# Side-chain swaps in a nanobody modelled against FliT

A helical glutamate stands out in this site on the flagellar protein FliT from Sodalis: it hydrogen-bonds to the backbone of the starting nanobody, amid otherwise largely hydrophobic contacts. Every structure and outcome here is computed, and none has been tested at the bench.

Target sequence: MLMVSQTEHPFALPLQLTYQIIESARSKDWDSVVALNNRYAITLRAAIDYIQSAGMAAYEEEGRMKDIEQLLKNEREIRALIGTRLTALQNDIGQLRRNFQGANAYHRQLLQS

Starting nanobody: QVQLVESGGGVVQPGRSLRLSCAASGSFLFIGDMGWYRQAPGKQRELVASIDWSGSSTNYADSVKGRFTISRDNSKNTMYLQMNSLKPEDTAVYYCYAKAIGFGGGGFLFEHDYWGQGTQVTVSS

The two are predicted to dock like this:
Amino acid sequence: MLMVSQTEHPFALPLQLTYQIIESARSKDWDSVVALNNRYAITLRAAIDYIQSAGMAAYEEEGRMKDIEQLLKNEREIRALIGTRLTALQNDIGQLRRNFQGANAYHRQLLQS
Amino acid sequence: QVQLVESGGGVVQPGRSLRLSCAASGSFLFIGDMGWYRQAPGKQRELVASIDWSGSSTNYADSVKGRFTISRDNSKNTMYLQMNSLKPEDTAVYYCYAKAIGFGGGGFLFEHDYWGQGTQVTVSS
């Protein structure tokens, strides 16, 4: 994919990053998800600052609105993928707590004997 | 935190015109799709007209086609409904609707739906 100037496609880089975040999340590469999300936040802020400084009327076009709509869609997908990850972690933590509680009960029995 | 404020409602005779305005204010980056809904006593709220962000795509209820015109001025974040050839059947509370897009402190976009408080339009002799 080619980098384009912000004056023509201000949301192109943020969009590209959201697709990379989605791909990384689906591959369970959570370190990349964190790093890419940090880059996304910076590039999205830069795109927004550019649009606000230039005025919405000067840069309104159908392509930019479609980009914003796609960003919102991709952000929803990212949140869904993260939510699935959080649920999986909560289940794993719950299993570890049950295993640890069992070990504590066994340890108490040994001390009483 | 977006506020939608309607104005332009009132009491008019059949055949006359009114122009409704809806101004968006508060914390947002831009206003997306907007629309006018109305609710007559004892009736369900119905879509009257809608307009996309660019102003290029509009939609109208069959009962108002050819009489009502929706428009918007994005430099003022304001939507308009020009209501011509008003009929008693147009009597209702008219509500402004808008989607607002903002940027959160966490570095992502968000979108919320907002409704105005409504403005009364009464068409009677």
């Amino acid at each position: 994919m080619l980098m384009v100037s912000q004056t023509e496609h201000p949301f192109a880089l943020p969009l590209q990053l959201t697709y990379q975040i989605i791909e990384s999340a689906r591959s369970k590469d959570w370190d990349s998800v964190v790093a890419l999300n940090n880059r996304y936040a910076i590039t999205l802020r830069a795109a927004i600052d550019y649009i606000q400084s230039a005025g919405m009327a000067a840069y309104e076009e159908e392509g930019r609105m479609k980009d914003i709509e796609q960003l919102l869609k991709n952000e929803r997908e990212i949140r869904a993928l993260i939510g699935t990850r959080l649920t999986a972690l909560q289940n794993d933590i719950g299993q570890l707590r049950r295993n640890f509680q069992g070990a504590n009960a066994y340890h108490r029995q040994l001390l009483q004997s | 935190q977006v506020q939608l404020v309607e104005s332009g409602g009132g009491v008019v005779q059949p055949g006359r015109s009114l122009r409704l305005s809806c101004a968006a204010s508060g914390s947002f980056l831009f206003i997306g799709d907007m629309g006018w809904y109305r609710q007559a006593p004892g009736k369900q709220r119905e879509l009257v007209a809608s307009i996309d962000w660019s102003g290029s795509s509009t939609n109208y209820a069959d009962s108002v086609k050819g009489r009502f015109t929706i428009s918007r001025d994005n430099s003022k974040n304001t939507m308009y409904l020009q209501m011509n050839s008003l009929k008693p059947e147009d009597t209702a509370v008219y509500y402004c609707y808008a989607k607002a897009i903002g940027f959160g402190g966490g570095g992502f976009l968000f979108e919320h739906d907002y409704w105005g408080q409504g403005t009364q339009v009464t068409v009677s002799s």

Residues are numbered sequentially along each chain, without an antibody numbering scheme. Initially, CDR1 residues L29 and F30 meet target I48 and I68, respectively, and W53 in CDR2 meets target M65. CDR3 covers target L44, R45, I48, L71, L72 and that glutamate, E75. Each step swaps nanobody residues in the parent sequence, meaning the best design so far.

## 1. L29I, F30L and I101W

With L29I, F30L and I101W, predicted affinity decreases sharply. The original residues touch target I48, I68 and L72, respectively, but the variant cannot be placed reliably. All three replacements are hydrophobic, so shape may be the problem, though no single swap can be blamed.

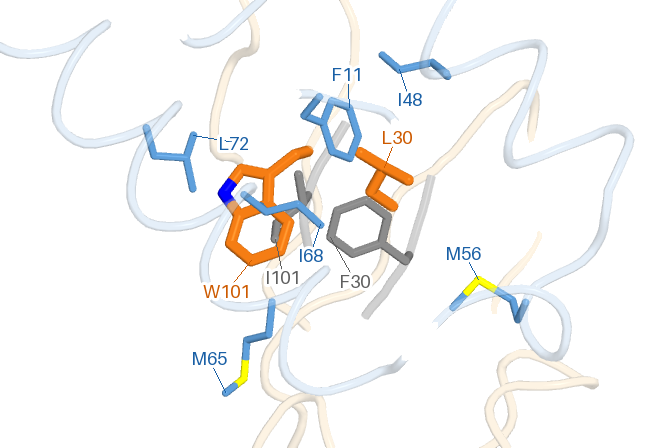
F30L and I101W near target I48, I68 and L72, with old side chains gray, new ones orange and target residues blue. Only one of the repeated predictions is pictured each time, with dashes for its possible hydrogen bonds; the discussion ignores those that don't recur across predictions.

## 2. F108W

F108W gives a better predicted binder and becomes the parent sequence. In CDR3, phenylalanine meets only target E75, whereas tryptophan also lies against Y40, I78 and R79 and hydrogen-bonds to N37. Its larger ring and NH donor plausibly suit this partly polar patch. Nanobody F30 also gains target Y59.

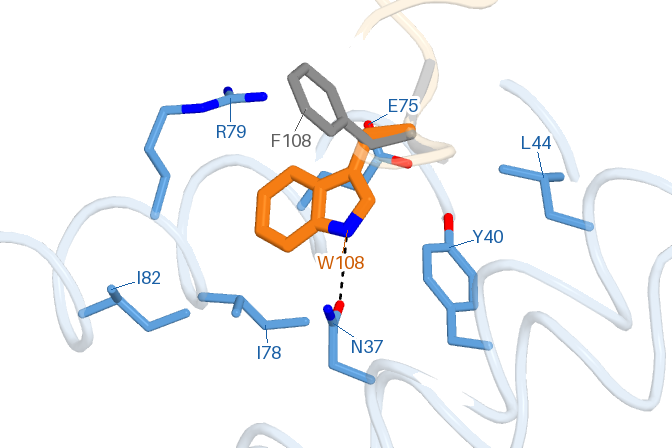
F108W among target N37, Y40, E75, I78 and R79.

## 3. L29T, F30N and L109Q

The combination L29T, F30N and L109Q scores far below the parent sequence. No dependable pose emerges. Polar groups replace side chains resting on target I48, on I51, Y59 and I68, and on L44, L71 and L72, respectively, and these largely nonpolar surfaces probably cannot repay their loss of water.

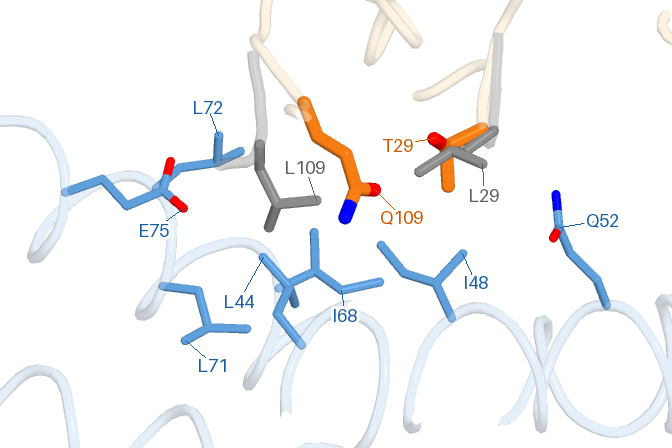
L109Q and L29T laid onto the parent's pose, near target L44, I48, L71 and L72.

## 4. F30W, W53V and W108V

By the model, F30W, W53V and W108V leave the nanobody much less likely to bind. Its placement becomes uncertain. Valine presumably cannot match the reach of W53 across target E60, E62 and M65, or replace the W108 hydrogen bond to target N37. Crowding at position 30 may also contribute.

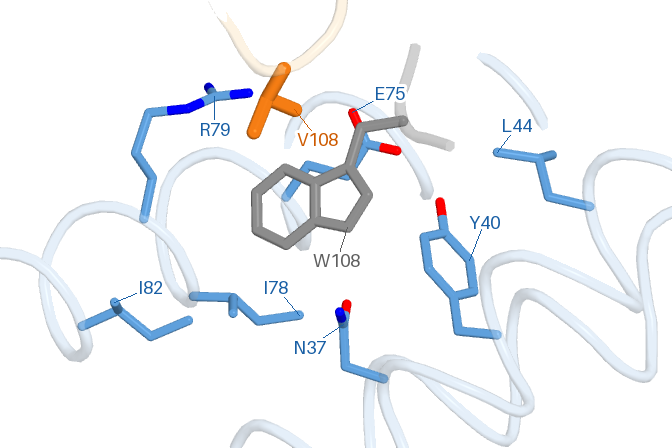
W108V laid onto the parent's pose, beside target N37, Y40, I78 and R79.

## 5. L29F, G32K and F103L

Predicted affinity increases with L29F, G32K and F103L, and all three are carried forward. Where L29 touches only target I48, phenylalanine adds F11, I51, Q52, Y59 and I68. In the same loop, K32 replaces a glycine with no stable contact, lying along target M65 and forming a salt bridge with E69. In CDR3, L103 preserves the contacts with target L44, R45 and I48.

Elsewhere, framework N74 gains target M56, while nanobody I101 loses target L72. Wider hydrophobic burial and charge pairing are both plausible benefits, but this step cannot separate them.

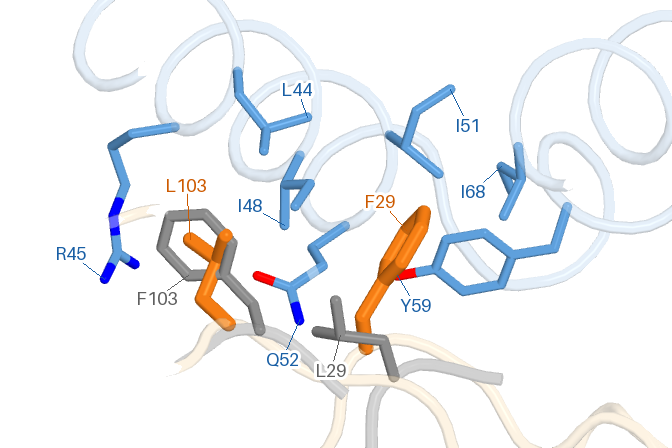
L29F and F103L with target L44, R45, I48, I51, Y59 and I68.

## 6. F110L

F110L leaves predicted affinity essentially unchanged and is not retained here. Neither side chain at this CDR3 position keeps steady contact with FliT, which fits the neutral result. Nanobody W53 picks up target E61 without evident benefit.

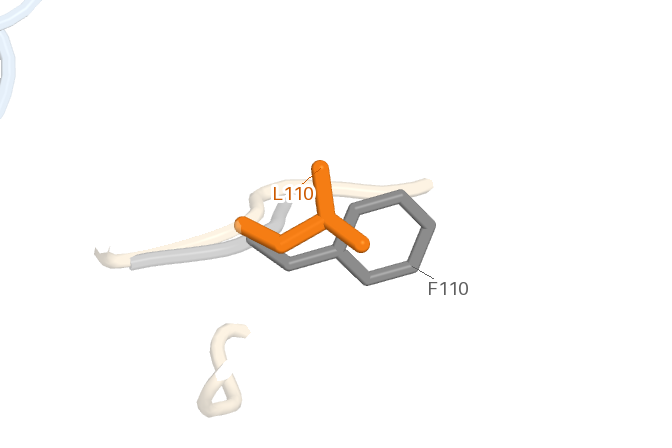
F110L, with no target residue near enough to be drawn.

## 7. F29I, W53F and L103M

Together, F29I, W53F and L103M make a poorer predicted binder. I29 retains only target I48, F53 trades target E60 and E62 for E61 while keeping M65, and M103 preserves leucine's partners. Nanobody I101 gains target I68 and L72, and N74 loses target M56. Reduced coverage at position 29 is a likely, though unisolated, cost.

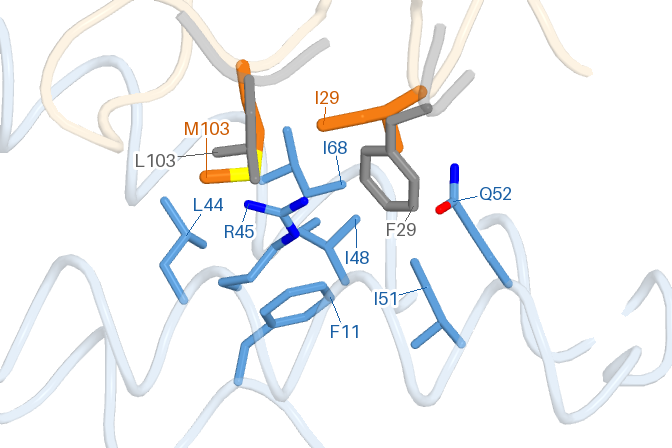
F29I and L103M near target F11, L44, I48, I51 and I68.

## 8. K32H

K32H alone scores far below the parent sequence. The model finds no trustworthy pose. Histidine, shorter and mostly neutral, is ill suited to lysine's salt bridge with target E69. Yet earlier designs dock with glycine here, so the ring may also fit badly beside target M65.

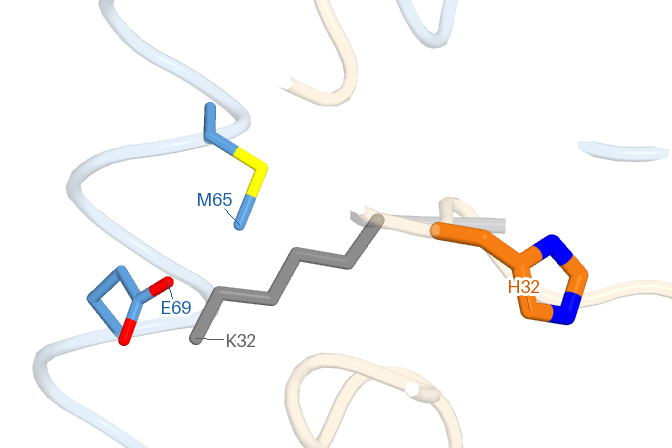
K32H laid onto the parent's pose, next to target M65 and E69.

## 9. L103I, G107L and L109F

Predicted affinity decreases steeply after L103I, G107L and L109F. The complex is no longer modelled with confidence. In the parent sequence, G107 grazes target Y40, A41 and L44, and both leucines also meet target L44. Extra bulk or altered branching may overcrowd this stretch of CDR3.

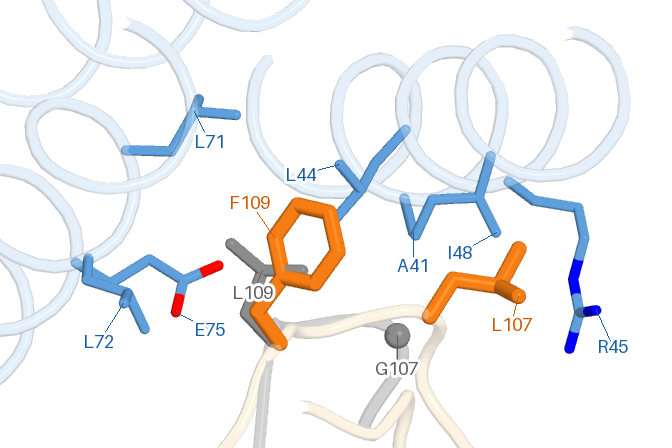
L109F and G107L laid onto the parent's pose, near target A41, L44, L71 and L72.

## 10. F29L, L103M and G107V

The variant carrying F29L, L103M and G107V is a much poorer predicted binder. L29 keeps only target I48, M103 loses target L44, and V107 settles against target A41. Nanobody I101 gains target I68, while N74 loses target M56. The drop exceeds that in step 7, perhaps because valine restricts the glycine-rich loop, although other swaps differ too.

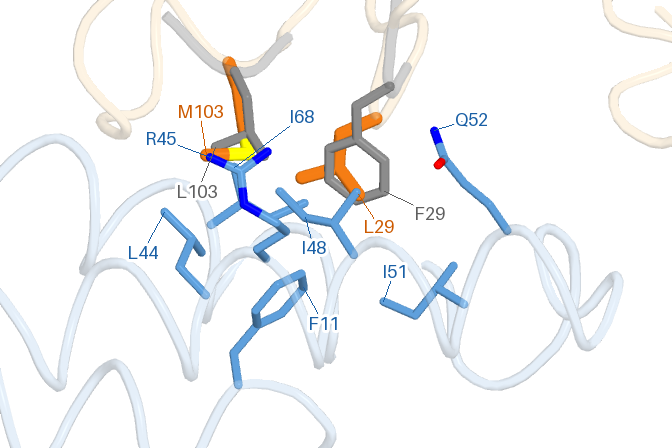
F29L and L103M with target F11, L44, R45, I48 and I51.

## 11. W53I

W53I is less likely to bind, by the model. Isoleucine holds target M65 but gives up E60 and E62. This lone swap suggests that tryptophan's broad face matters in spanning the methionine and its acidic neighbours.

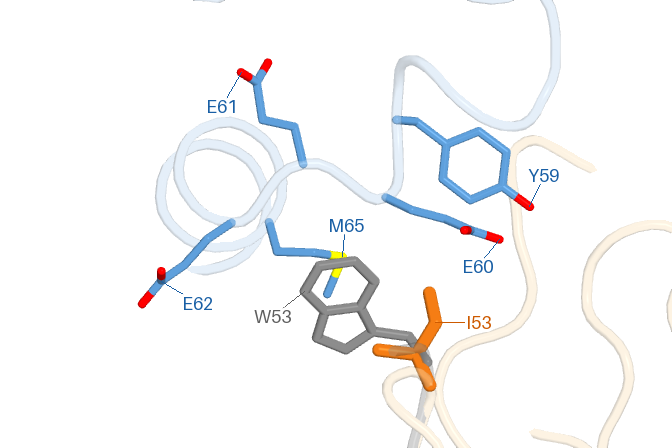
W53I beside target E60, E62 and M65.

## 12. F29L, G107R and L109S

F29L, G107R and L109S produce a large decrease in predicted affinity. No reliable arrangement is found. Leucine at 29 permits docking in earlier designs, so suspicion falls on the long arginine replacing a glycine near target A41, and on serine's inability to cover target L44, L71 and L72.

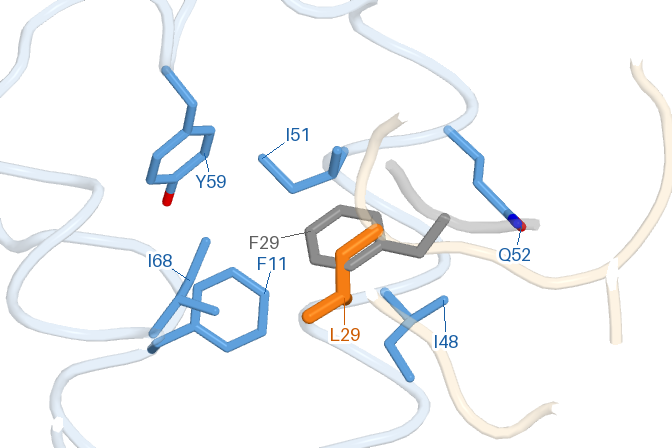
F29L with target F11, I48, I51, Y59 and I68.

## 13. D52S, W53Y and W108G

With D52S, W53Y and W108G, the design scores far below the parent sequence. Position 52 has no lasting contact in either form. Y53 hydrogen-bonds to target E60 but loses E62 and M65, and G108 merely brushes target Y40, L44 and E75. Nanobody N74 also loses target M56. The new hydrogen bond apparently cannot offset the loss of both tryptophans.

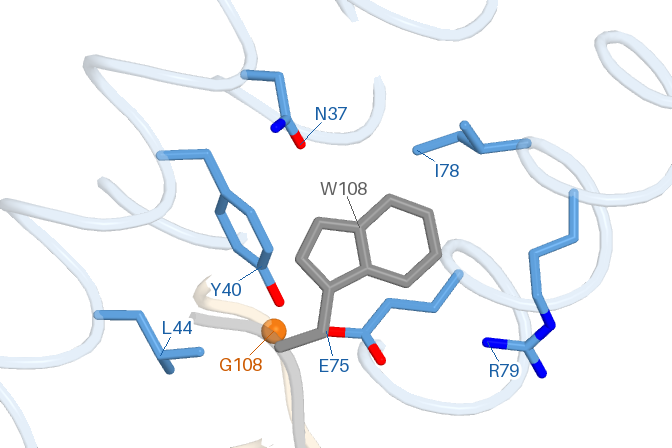
W108G among target N37, Y40, E75, I78 and R79.

## 14. F30I, G102L and F110L

The set F30I, G102L and F110L scores above the parent sequence and replaces it. I30 meets target Y59 and M65, as phenylalanine does, while CDR3 positions 102 and 110 lack steady contacts before and after. Nanobody I101 regains target L72, and N74 moves from target M56 to Y59, but F29 loses target Y59 and W53 loses target E60. These contacts do not clearly explain the gain; a change in loop shape is one possibility.

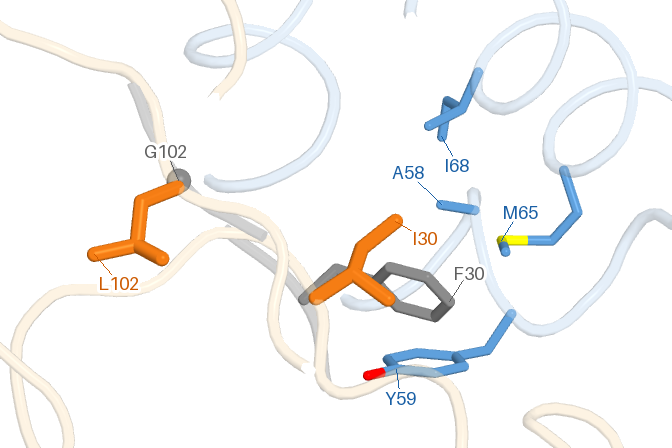
F30I and G102L, shown with target Y59, M65 and I68.

## 15. D52S, W53R and W108G

Applying D52S, W53R and W108G yields a poorer predicted binder. W53 now spans target Y59, E62 and M65; arginine keeps M65 and forms a salt bridge with E61, but approaches the like-charged target R64. G108 again forfeits tryptophan's contacts, S52 remains uninvolved, and nanobody I30 and N74 lose target Y59. The lost surface and possible repulsion seem to outweigh the salt bridge.

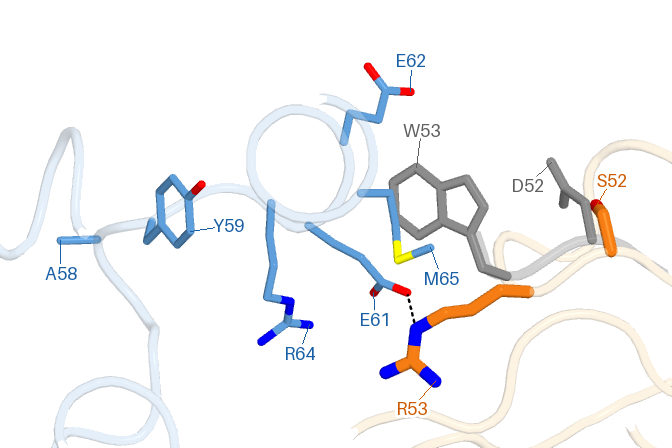
W53R and D52S near target Y59, E61, E62, R64 and M65.

## 16. L109K

L109K makes binding far less likely, by the model. The nanobody loses any well-defined pose. Leucine sits against target L44, L71 and L72, with its backbone hydrogen-bonded to E75. Lysine might seem a natural partner for that glutamate, but its charge probably lands among the leucines.

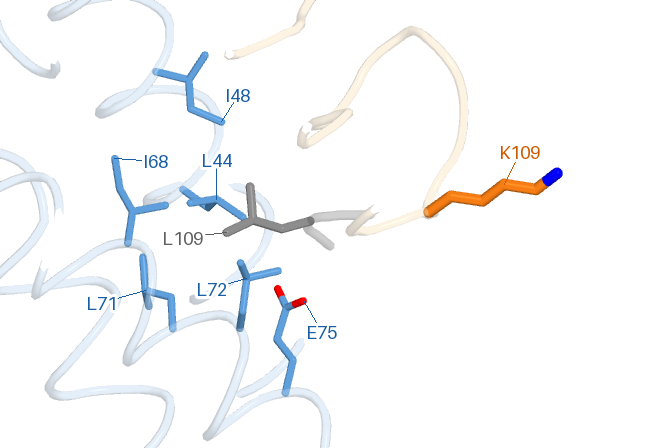
L109K laid onto the parent's pose, among target L44, L71, L72 and E75.

## 17. W53R, G106S and W108T

Predicted affinity decreases with W53R, G106S and W108T. R53 now forms a salt bridge with target E60, abandoning Y59, E62 and M65. S106, like glycine, only skims target A41, and T108 retains just target E75. Nanobody F28 gains a backbone hydrogen bond to target Q52, which F29 also touches, but I30 and N74 lose target Y59. Again, new polar contacts appear insufficient to replace the tryptophans.

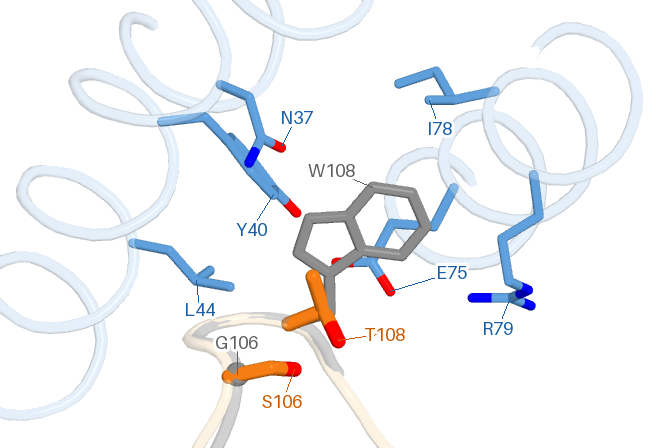
W108T and G106S, shown with target N37, Y40, E75, I78 and R79.

## What the predictions favor

The best design is that of step 14, a far better predicted binder than the start, with a confidently modelled interface. It carries L29F, F30I, G32K, G102L, F103L, F108W and F110L.

Final nanobody: QVQLVESGGGVVQPGRSLRLSCAASGSFFIIKDMGWYRQAPGKQRELVASIDWSGSSTNYADSVKGRFTISRDNSKNTMYLQMNSLKPEDTAVYYCYAKAILLGGGGWLLEHDYWGQGTQVTVSS

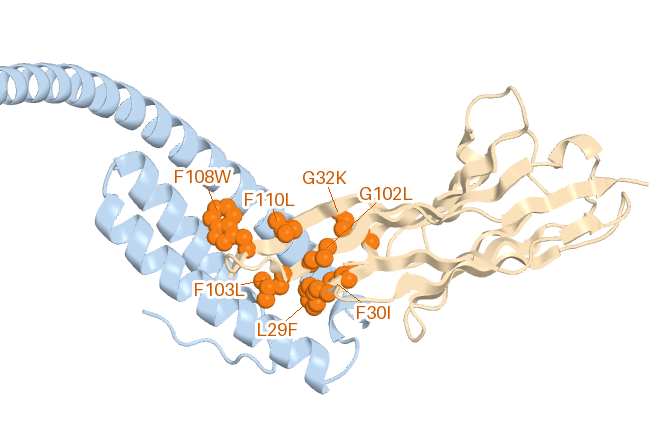
The whole final complex, with FliT pale blue, the nanobody pale orange and side chains that differ from the start as orange spheres.

The predictions favor broad hydrophobic coverage of FliT's helices, edged by polar contacts. Lone swaps give the firmest evidence, supporting four nanobody positions: leucine at 109 against target L44, L71 and L72; tryptophan at 108 reaching target N37, Y40, I78 and R79; tryptophan at 53 across target E62 and M65; and lysine at 32 opposite target E69.

Combined swaps more tentatively favor phenylalanine at 29 against target F11, I48, I51 and I68, isoleucine at 30 beside target Y59 and M65, and leucine at 103 along target L44, R45 and I48. Every variant that replaces nanobody G107 fares badly, although always alongside other changes.

The modelled results argue against polar or charged side chains at 109, histidine at 32, bulk at 107, and trading either tryptophan for a smaller side chain or an added salt bridge.